# Designing an antibody against a Mammaliicoccus helix-turn-helix transcriptional regulator

Target sequence: MICLKDPKQFREIIYKKGLSNSGLSKKANVSAATIHNLTREMSFITPITAKKICDALDLDFDVIFRIIENDTTKKSTLA

Starting antibody Fv, with each chain numbered sequentially: VH: QVQLVQSGAEVKKPGSSVKVSCKASGGTFSIYFISWVRQAPGQGLEWMGRILPILDRTNYAQKFQGRVTITADKSTSTAYMELSSLRSEDTAVYYCARGISPYVPSGGYFAYWGQGTLVTVSS VL: DIQMTQSPSSVSASVGDRVTITCRASQGIDDVLAWYQQTPGKAPKLLIYAASSLESGVPSRFSGSGSGTDFTLTISSLQPEDFATYYCQQAYDLPYTFGPGTKVDIK

Predicted starting complex, target first:
Amino acid sequence: MICLKDPKQFREIIYKKGLSNSGLSKKANVSAATIHNLTREMSFITPITAKKICDALDLDFDVIFRIIENDTTKKSTLA
Amino acid sequence: QVQLVQSGAEVKKPGSSVKVSCKASGGTFSIYFISWVRQAPGQGLEWMGRILPILDRTNYAQKFQGRVTITADKSTSTAYMELSSLRSEDTAVYYCARGISPYVPSGGYFAYWGQGTLVTVSS
Amino acid sequence: DIQMTQSPSSVSASVGDRVTITCRASQGIDDVLAWYQQTPGKAPKLLIYAASSLESGVPSRFSGSGSGTDFTLTISSLQPEDFATYYCQQAYDLPYTFGPGTKVDIK
């Protein structure tokens, strides 16, 4: 699962690059609701969404995102 | 088949605390936000706060900041909500709820609800 | 906080009628809105998410529309089991907030 390292840092990066949340949404081709929720620490994103944001900001994944993984998240409830 | 089962009704005196449990089954627990929503008799729904168990991350509505504590026990797949300094206006049914998915924005669309726990605060 | 309002506060209608409920947010919330149905003594049931997406198992007579600040829930042909209170809720920003509810009475 992928989430932000630091939502405050993320908001500052967007601002310093001259982008609004809607500007990043357009540049990354990610819904404005998703960008807004990320800036507020609301949930996880998919690998594709993380890549789109990183590409739009010209940043490496590890600058702004982290991967959360443990044994309980690896267990499947599917048969 | 996701189920949320809450602890039973409680009667409390003003100034005391209540702790309601919410046991999840039928799915992965740790990656989903568990929210707490209350409903006073004859009234609407009020979101109180939430927890993301895998990160031990909480958010509280400002109205409850300082009085509510939300915790989770990953080993038992159980979330808890504790409300302190109870007043008569805290009399309500307290629900736990989980979103459709762990991904934004779907965590805020509550597809799964516990049965509710009536907390009555009276002297 | 984002204030949610609903109109009407109650409606009385006959089986087979078309019922429309509106919800208004105090600021733009894109399409990040859910609709819930609640019968007395029971937990809310999710009907619609993302303003217009029908939750699994919900009858197709329910539909949602809108974006920004103005949203609508429509029941195309009211059934006896649709007697309930309906709530909108925004999931755009914390704290999550609900509308005050619309009670639908069936004659």

All structures here are computed, and whether a substitution helps, hurts or preserves binding is likewise predicted rather than measured.

## Heavy Ile54 to Pro and Tyr103 to Ser

The predicted effect of heavy Ile54 to Pro with Tyr103 to Ser is strongly detrimental. In the starting design, Ile54 rests against the target's Ile68 and Asn70, while Tyr103 covers its Met1, Phe44, Ile45 and Thr46. The variant has no reliable bound structure. Both substitutions remove packing surface, so either could be responsible.

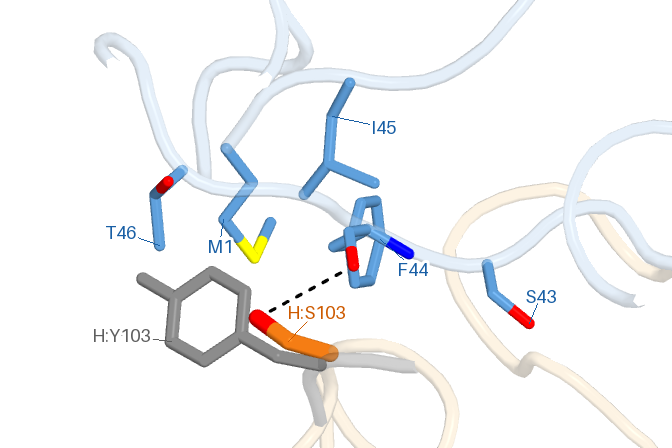
Heavy Tyr103 (gray) to Ser (orange), with target Met1 and Ser43 through Thr46 in blue. The close-ups each come from a single predicted structure, whose polar contacts are dashed; the discussion ignores those that don't recur across predictions.

## Heavy Tyr103 to His and light Leu94 to Phe

Under heavy Tyr103 to His and light Leu94 to Phe, the modeled interface is about as strong as before. Histidine keeps the tyrosine's contacts, suggesting that another flat ring can serve here. Light Leu94 only grazes target Arg40, whereas Phe94 lies against Glu41. The starting design stays in place.

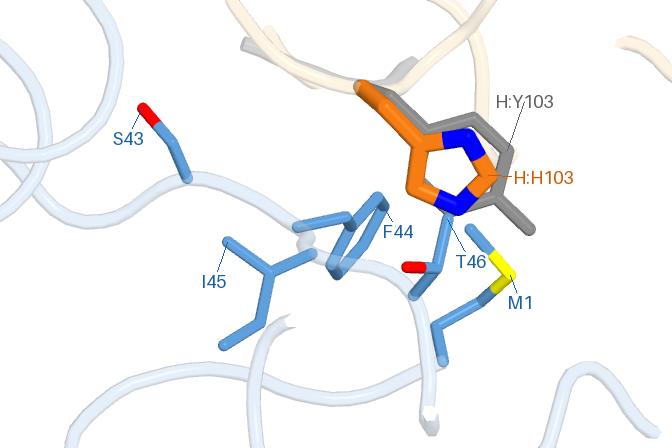
Heavy Tyr103 to His, beside target Met1, Phe44, Ile45 and Thr46.

## Light Tyr96 to Arg

Per the model, light Tyr96 to Arg probably boosts affinity. The tyrosine in CDR-L3 has no lasting target contact, but arginine forms a salt bridge with target Glu41. Heavy Arg50 gains a bridge to the same glutamate, and heavy Arg57 settles against target Met42. Charge pairing likely explains the gain, and this becomes the best design so far.

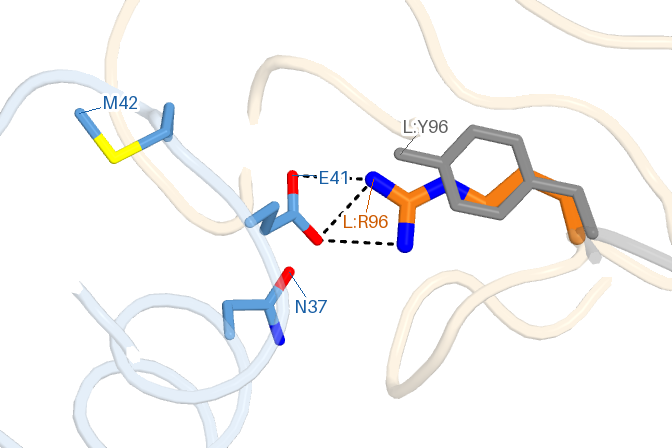
Light Tyr96 to Arg, with target Asn37, Glu41 and Met42.

## Heavy Val104 to Asp and light Arg96 to Tyr

When heavy Val104 to Asp and light Arg96 to Tyr are modeled together, the complex is greatly destabilized, with no dependable placement. Val104 sits against target Thr34, Asn37 and Ser43, and its backbone hydrogen-bonds to that of Phe44. Burying a charge there could be costly, but the variant also gives up Arg96's salt bridge.

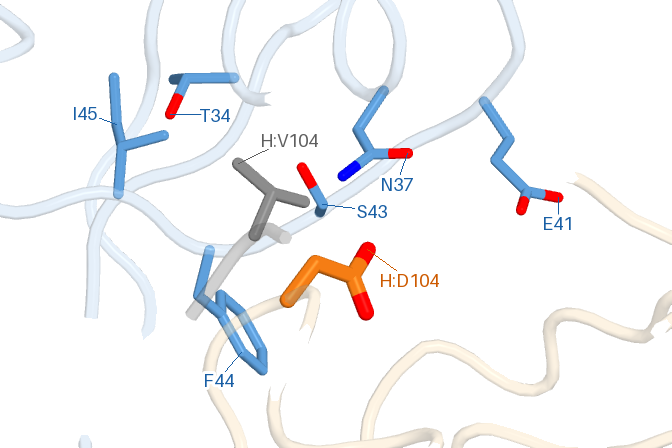
Heavy Val104 to Asp, near target Thr34, Asn37, Ser43 and Phe44.

## Heavy Arg57 to Lys and Val104 to Ala

The sequence containing heavy Arg57 to Lys and Val104 to Ala is predicted to bind more tightly. Lys57 loses the arginine's contact with target Met42. Ala104 keeps Asn37 and the backbone bond to Phe44 but lets go of Thr34 and Ser43. These losses do not explain the improvement. Both substitutions carry forward.

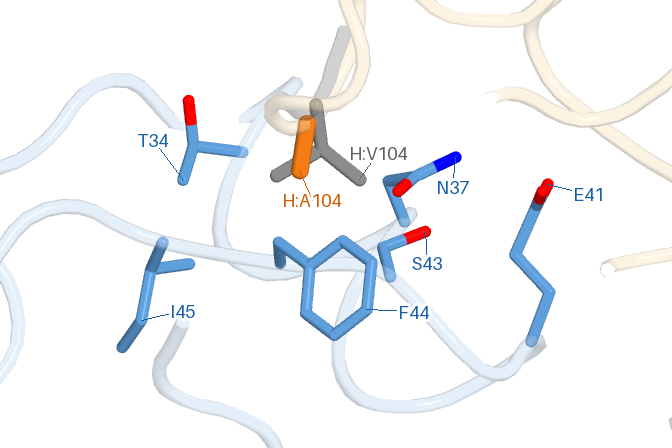
Heavy Val104 to Ala, near target Thr34, Asn37, Ser43 and Phe44.

## Heavy Pro102 to Val

The computed effect of heavy Pro102 to Val is very unfavorable. Valine keeps proline's contact with target Met1 and adds Phe44, but heavy Ile54 leaves target Asn70 and heavy Pro105 leaves Ala33. Proline's rigid backbone may hold CDR-H3 in a shape that suits the wider interface.

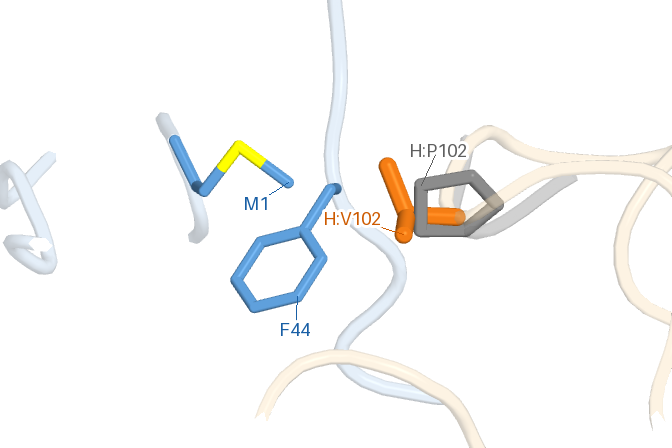
Heavy Pro102 to Val, beside target Met1 and Phe44.

## Light Val32 to Phe

Under light Val32 to Phe, the predicted interface becomes much weaker. This CDR-L1 valine touches Ala33 on a target helix, and the phenylalanine variant yields no trustworthy complex. The larger ring may be hard to accommodate in this version of the antibody.

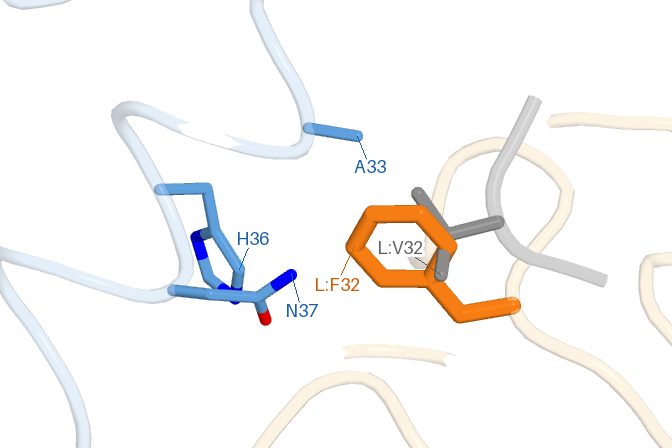
Light Val32 to Phe, with target Ala33, His36 and Asn37.

## Light Tyr92 to Met

Per the model, light Tyr92 to Met probably lowers affinity. Tyrosine lies against target His36 and hydrogen-bonds to it through both backbone and side chain. Methionine instead touches Ala33 and makes a backbone bond to Asn37, while heavy Phe33 and Leu55 lose target Met42. A flexible side chain seems a poor replacement for the ring at His36.

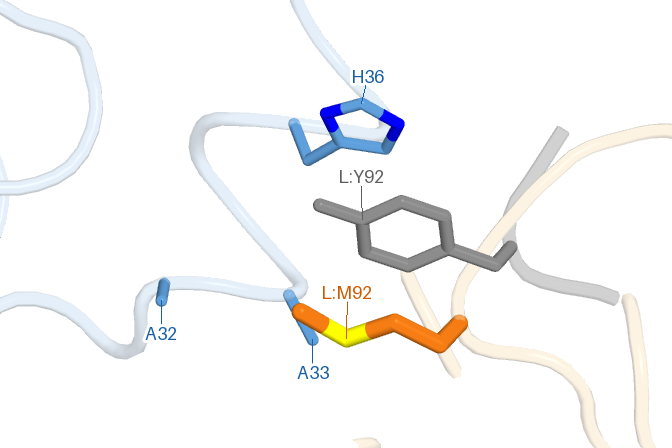
Light Tyr92 to Met, with target Ala32, Ala33 and His36.

## Light Tyr92 to Phe and Asp93 to Met

When light Tyr92 to Phe and Asp93 to Met are modeled, the complex is severely destabilized and its arrangement is uncertain. Phenylalanine lacks the tyrosine's hydroxyl beside target His36, and methionine cannot replace the aspartate's salt bridge to Arg40. Either polar loss could matter.

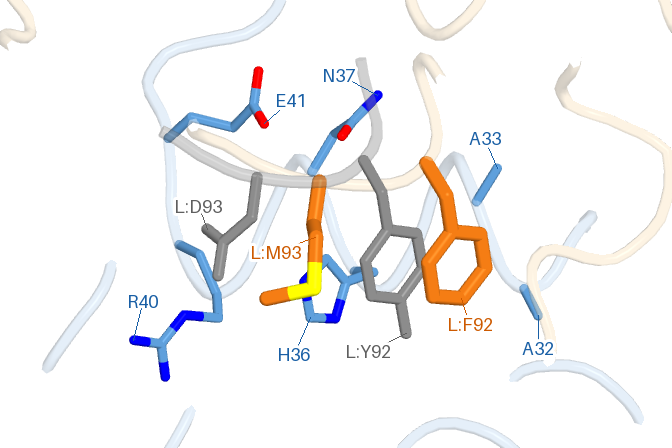
Light Tyr92 to Phe and Asp93 to Met, near target His36, Asn37 and Arg40.

## Heavy Tyr103 to Gln and light Leu94 to Thr

The sequence containing heavy Tyr103 to Gln and light Leu94 to Thr is expected to bind far more loosely. Glutamine retains target Phe44 and Ile45 but loses Met1 and Thr46. Light Leu94, which now rests on Glu41, gives way to a threonine that only brushes Arg40. Thinner packing at both sites is a plausible cause.

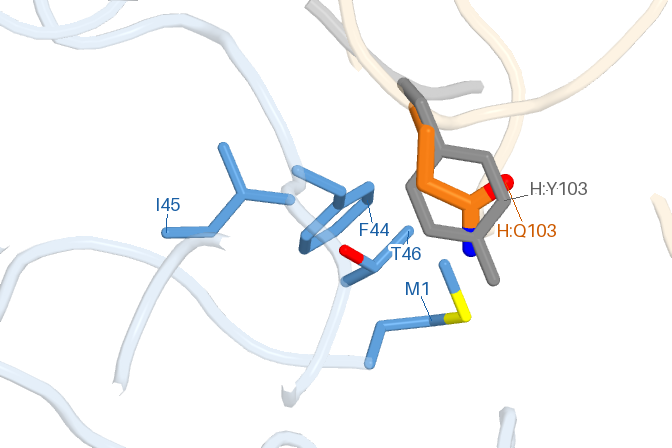
Heavy Tyr103 to Gln, beside target Met1, Phe44, Ile45 and Thr46.

## Heavy Lys57 to Arg and light Arg96 to Tyr

The predicted effect of heavy Lys57 to Arg with light Arg96 to Tyr is sharply detrimental. Unlike the lysine, Arg57 bridges to target Glu41, but it also comes close to the like-charged Arg66. Tyr96 touches Met42, and both light 96 and heavy Arg50 lose their bridges to Glu41. This fits the earlier benefit of Arg96, though repulsion at heavy 57 may contribute.

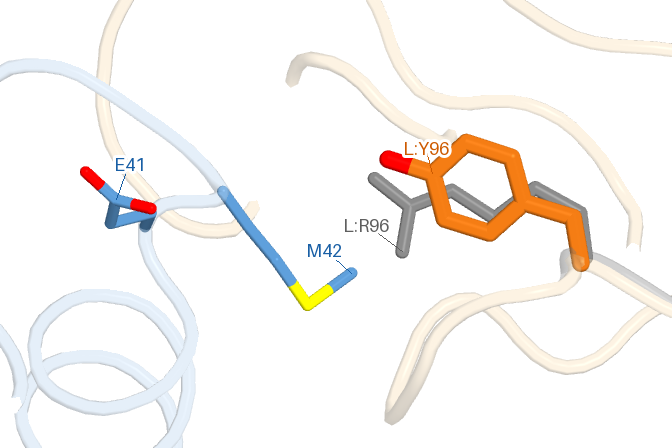
Light Arg96 to Tyr, with target Glu41 and Met42.

## Heavy Tyr103 to Trp

Under heavy Tyr103 to Trp, the computed interface is far weaker, and no convincing bound structure emerges. Tryptophan's double ring is probably too bulky for the spot tyrosine fills among target Met1, Phe44, Ile45 and Thr46.

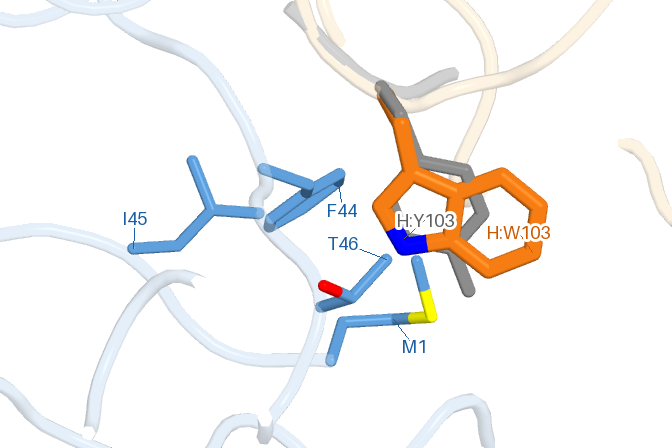
Heavy Tyr103 to Trp, beside target Met1, Phe44, Ile45 and Thr46.

## Heavy Ile31 to Asp and Ile54 to His

Per the model, heavy Ile31 to Asp with Ile54 to His probably cuts affinity steeply. Ile31 contacts target Met1, and Ile54 contacts Ile68 and Asn70; with both replaced, the antibody cannot be placed with confidence. Polar side chains may suit these largely hydrophobic partners poorly, but the two effects cannot be separated.

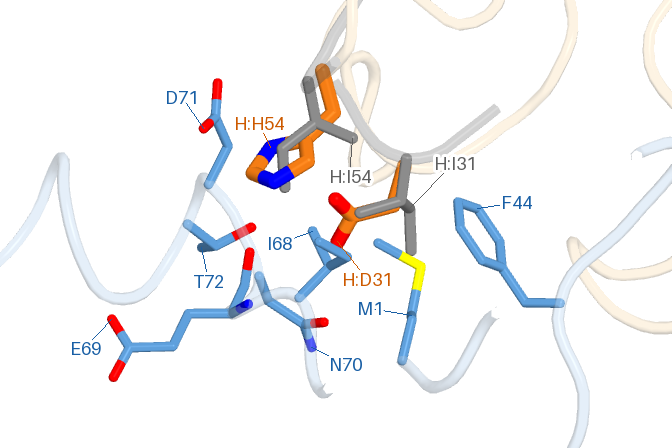
Heavy Ile31 to Asp and Ile54 to His, near target Met1, Ile68 and Asn70.

## Heavy Tyr103 to Phe and Gly107 to Phe

When heavy Tyr103 to Phe and Gly107 to Phe are modeled, the complex is stabilized. Phe103 keeps the tyrosine's contacts without a hydroxyl. Gly107 has no steady partner, whereas Phe107 reaches target Asn37, Glu41 and Ser43, and heavy Ile54 also picks up Phe44. The added packing may help, though neither substitution is tested alone. Together they make the best design so far.

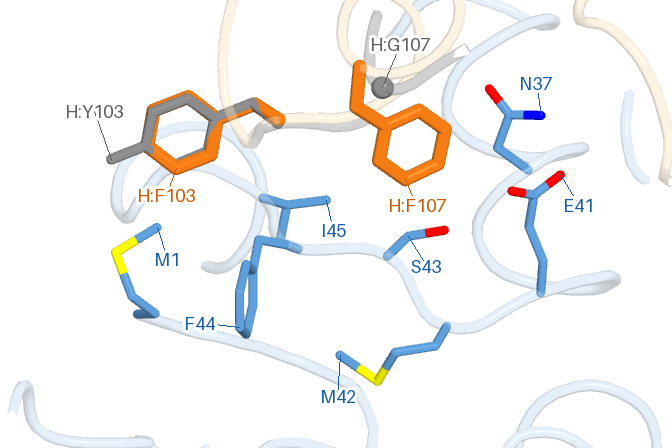
Heavy Tyr103 to Phe and Gly107 to Phe, with target Met1, Asn37, Glu41, Ser43 and Phe44.

## Heavy Ala104 to Val

The sequence containing heavy Ala104 to Val is predicted to bind about as tightly. Valine regains target Thr34 and Ser43 and keeps the backbone bond to Phe44, while heavy Phe107 loses Ser43. The tie hints that the earlier gain owed more to Lys57 than to Ala104, although the surroundings have since changed. Alanine stays.

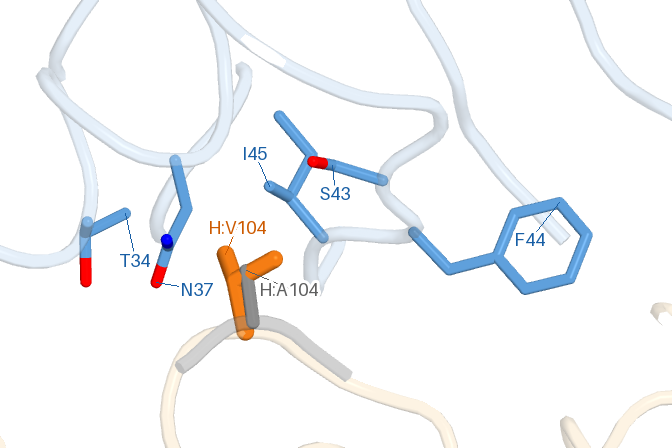
Heavy Ala104 to Val, near target Thr34, Asn37, Ser43 and Phe44.

## Heavy Pro105 to Leu

The modeled effect of heavy Pro105 to Leu is strongly unfavorable. Proline sits against target Ala33, but leucine only skims Ser31 and Thr34. Heavy Ala104 shifts its contacts, heavy Ile54 leaves target Phe44, and light Tyr92 loses a hydrogen bond to His36. As with Pro102, the spreading changes suggest that proline shapes the loop.

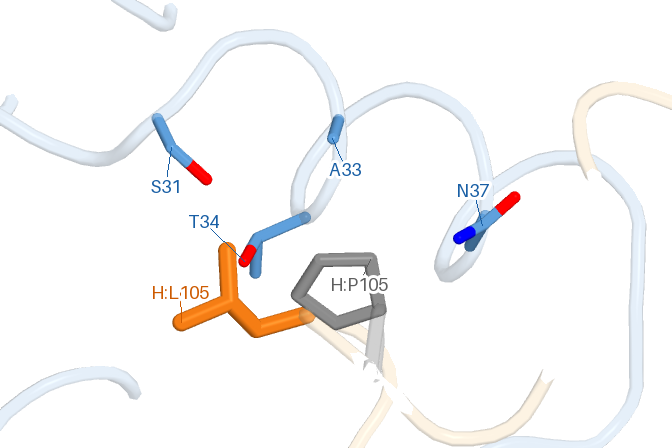
Heavy Pro105 to Leu, with target Ser31, Ala33, Thr34 and Asn37.

## Light Val32 to Phe, alongside heavy Phe103 and Phe107

Under light Val32 to Phe, the predicted interface this time becomes stronger. The ring extends valine's contact with target Ala33 to His36 and Asn37, apparently outweighing hydrogen bonds lost by light Tyr92 and Asp93. Only heavy Phe103 and Phe107 distinguish this variant from the earlier attempt, so the outcome seems to depend on them, perhaps because Phe107 also meets Asn37. Phe32 carries forward.

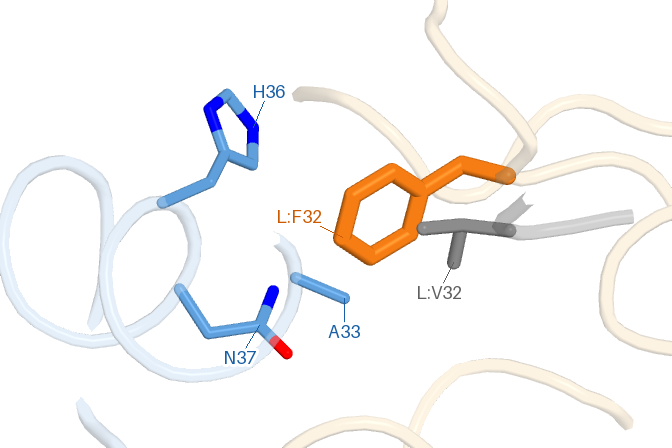
Light Val32 to Phe, with target Ala33, His36 and Asn37.

## Light Phe32 to Trp

Per the model, light Phe32 to Trp probably lowers affinity drastically. No credible complex is found, suggesting that the space phenylalanine occupies against target Ala33, His36 and Asn37 cannot take a larger ring.

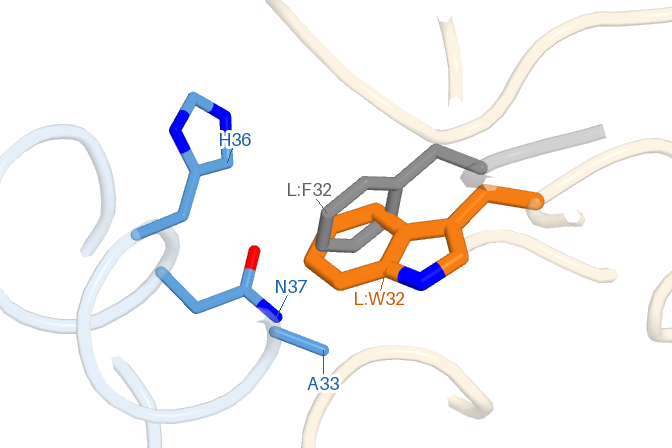
Light Phe32 to Trp, with target Ala33, His36 and Asn37.

## What this target wants from a binder

The best design overall combines heavy Lys57, Phe103, Ala104 and Phe107 with light Phe32 and Arg96. It has a confidently modeled interface and is predicted to bind far better than the starting antibody.

Its sequence: VH: QVQLVQSGAEVKKPGSSVKVSCKASGGTFSIYFISWVRQAPGQGLEWMGRILPILDKTNYAQKFQGRVTITADKSTSTAYMELSSLRSEDTAVYYCARGISPFAPSFGYFAYWGQGTLVTVSS VL: DIQMTQSPSSVSASVGDRVTITCRASQGIDDFLAWYQQTPGKAPKLLIYAASSLESGVPSRFSGSGSGTDFTLTISSLQPEDFATYYCQQAYDLPRTFGPGTKVDIK

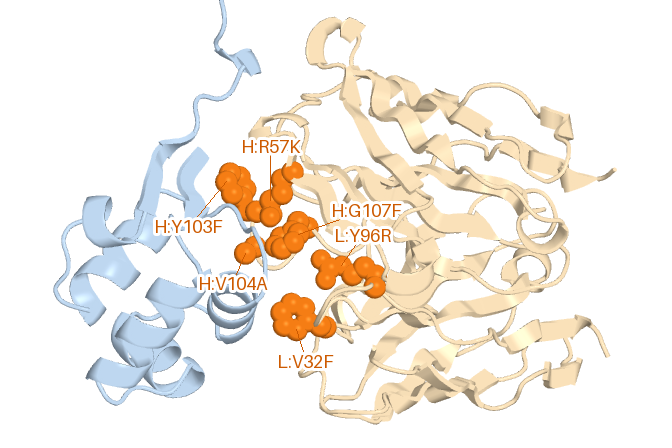
The whole final complex, with the target pale blue, the antibody pale orange and the side chains that differ from the start as orange spheres.

The predictions favor a single aromatic ring at heavy 103, against target Met1 and Phe44 through Thr46, with alanine or valine at heavy 104 beside the backbone bond to Phe44. They favor keeping heavy Pro102 and Pro105, and hydrophobic residues at heavy 31 and 54 facing target Met1 and Ile68.

They also favor complementary charges: light Arg96 and heavy Arg50 at target Glu41, and light Asp93 at Arg40, with lysine tentatively preferred at heavy 57. Along the target helix, light Tyr92 suits His36, and light Phe32 helps once heavy Phe103 and Phe107 are present.

The choices to avoid, by these predictions, are tryptophan at heavy 103 or light 32, replacing either proline, and combinations that strip away the salt bridges or put polar residues into the packed positions.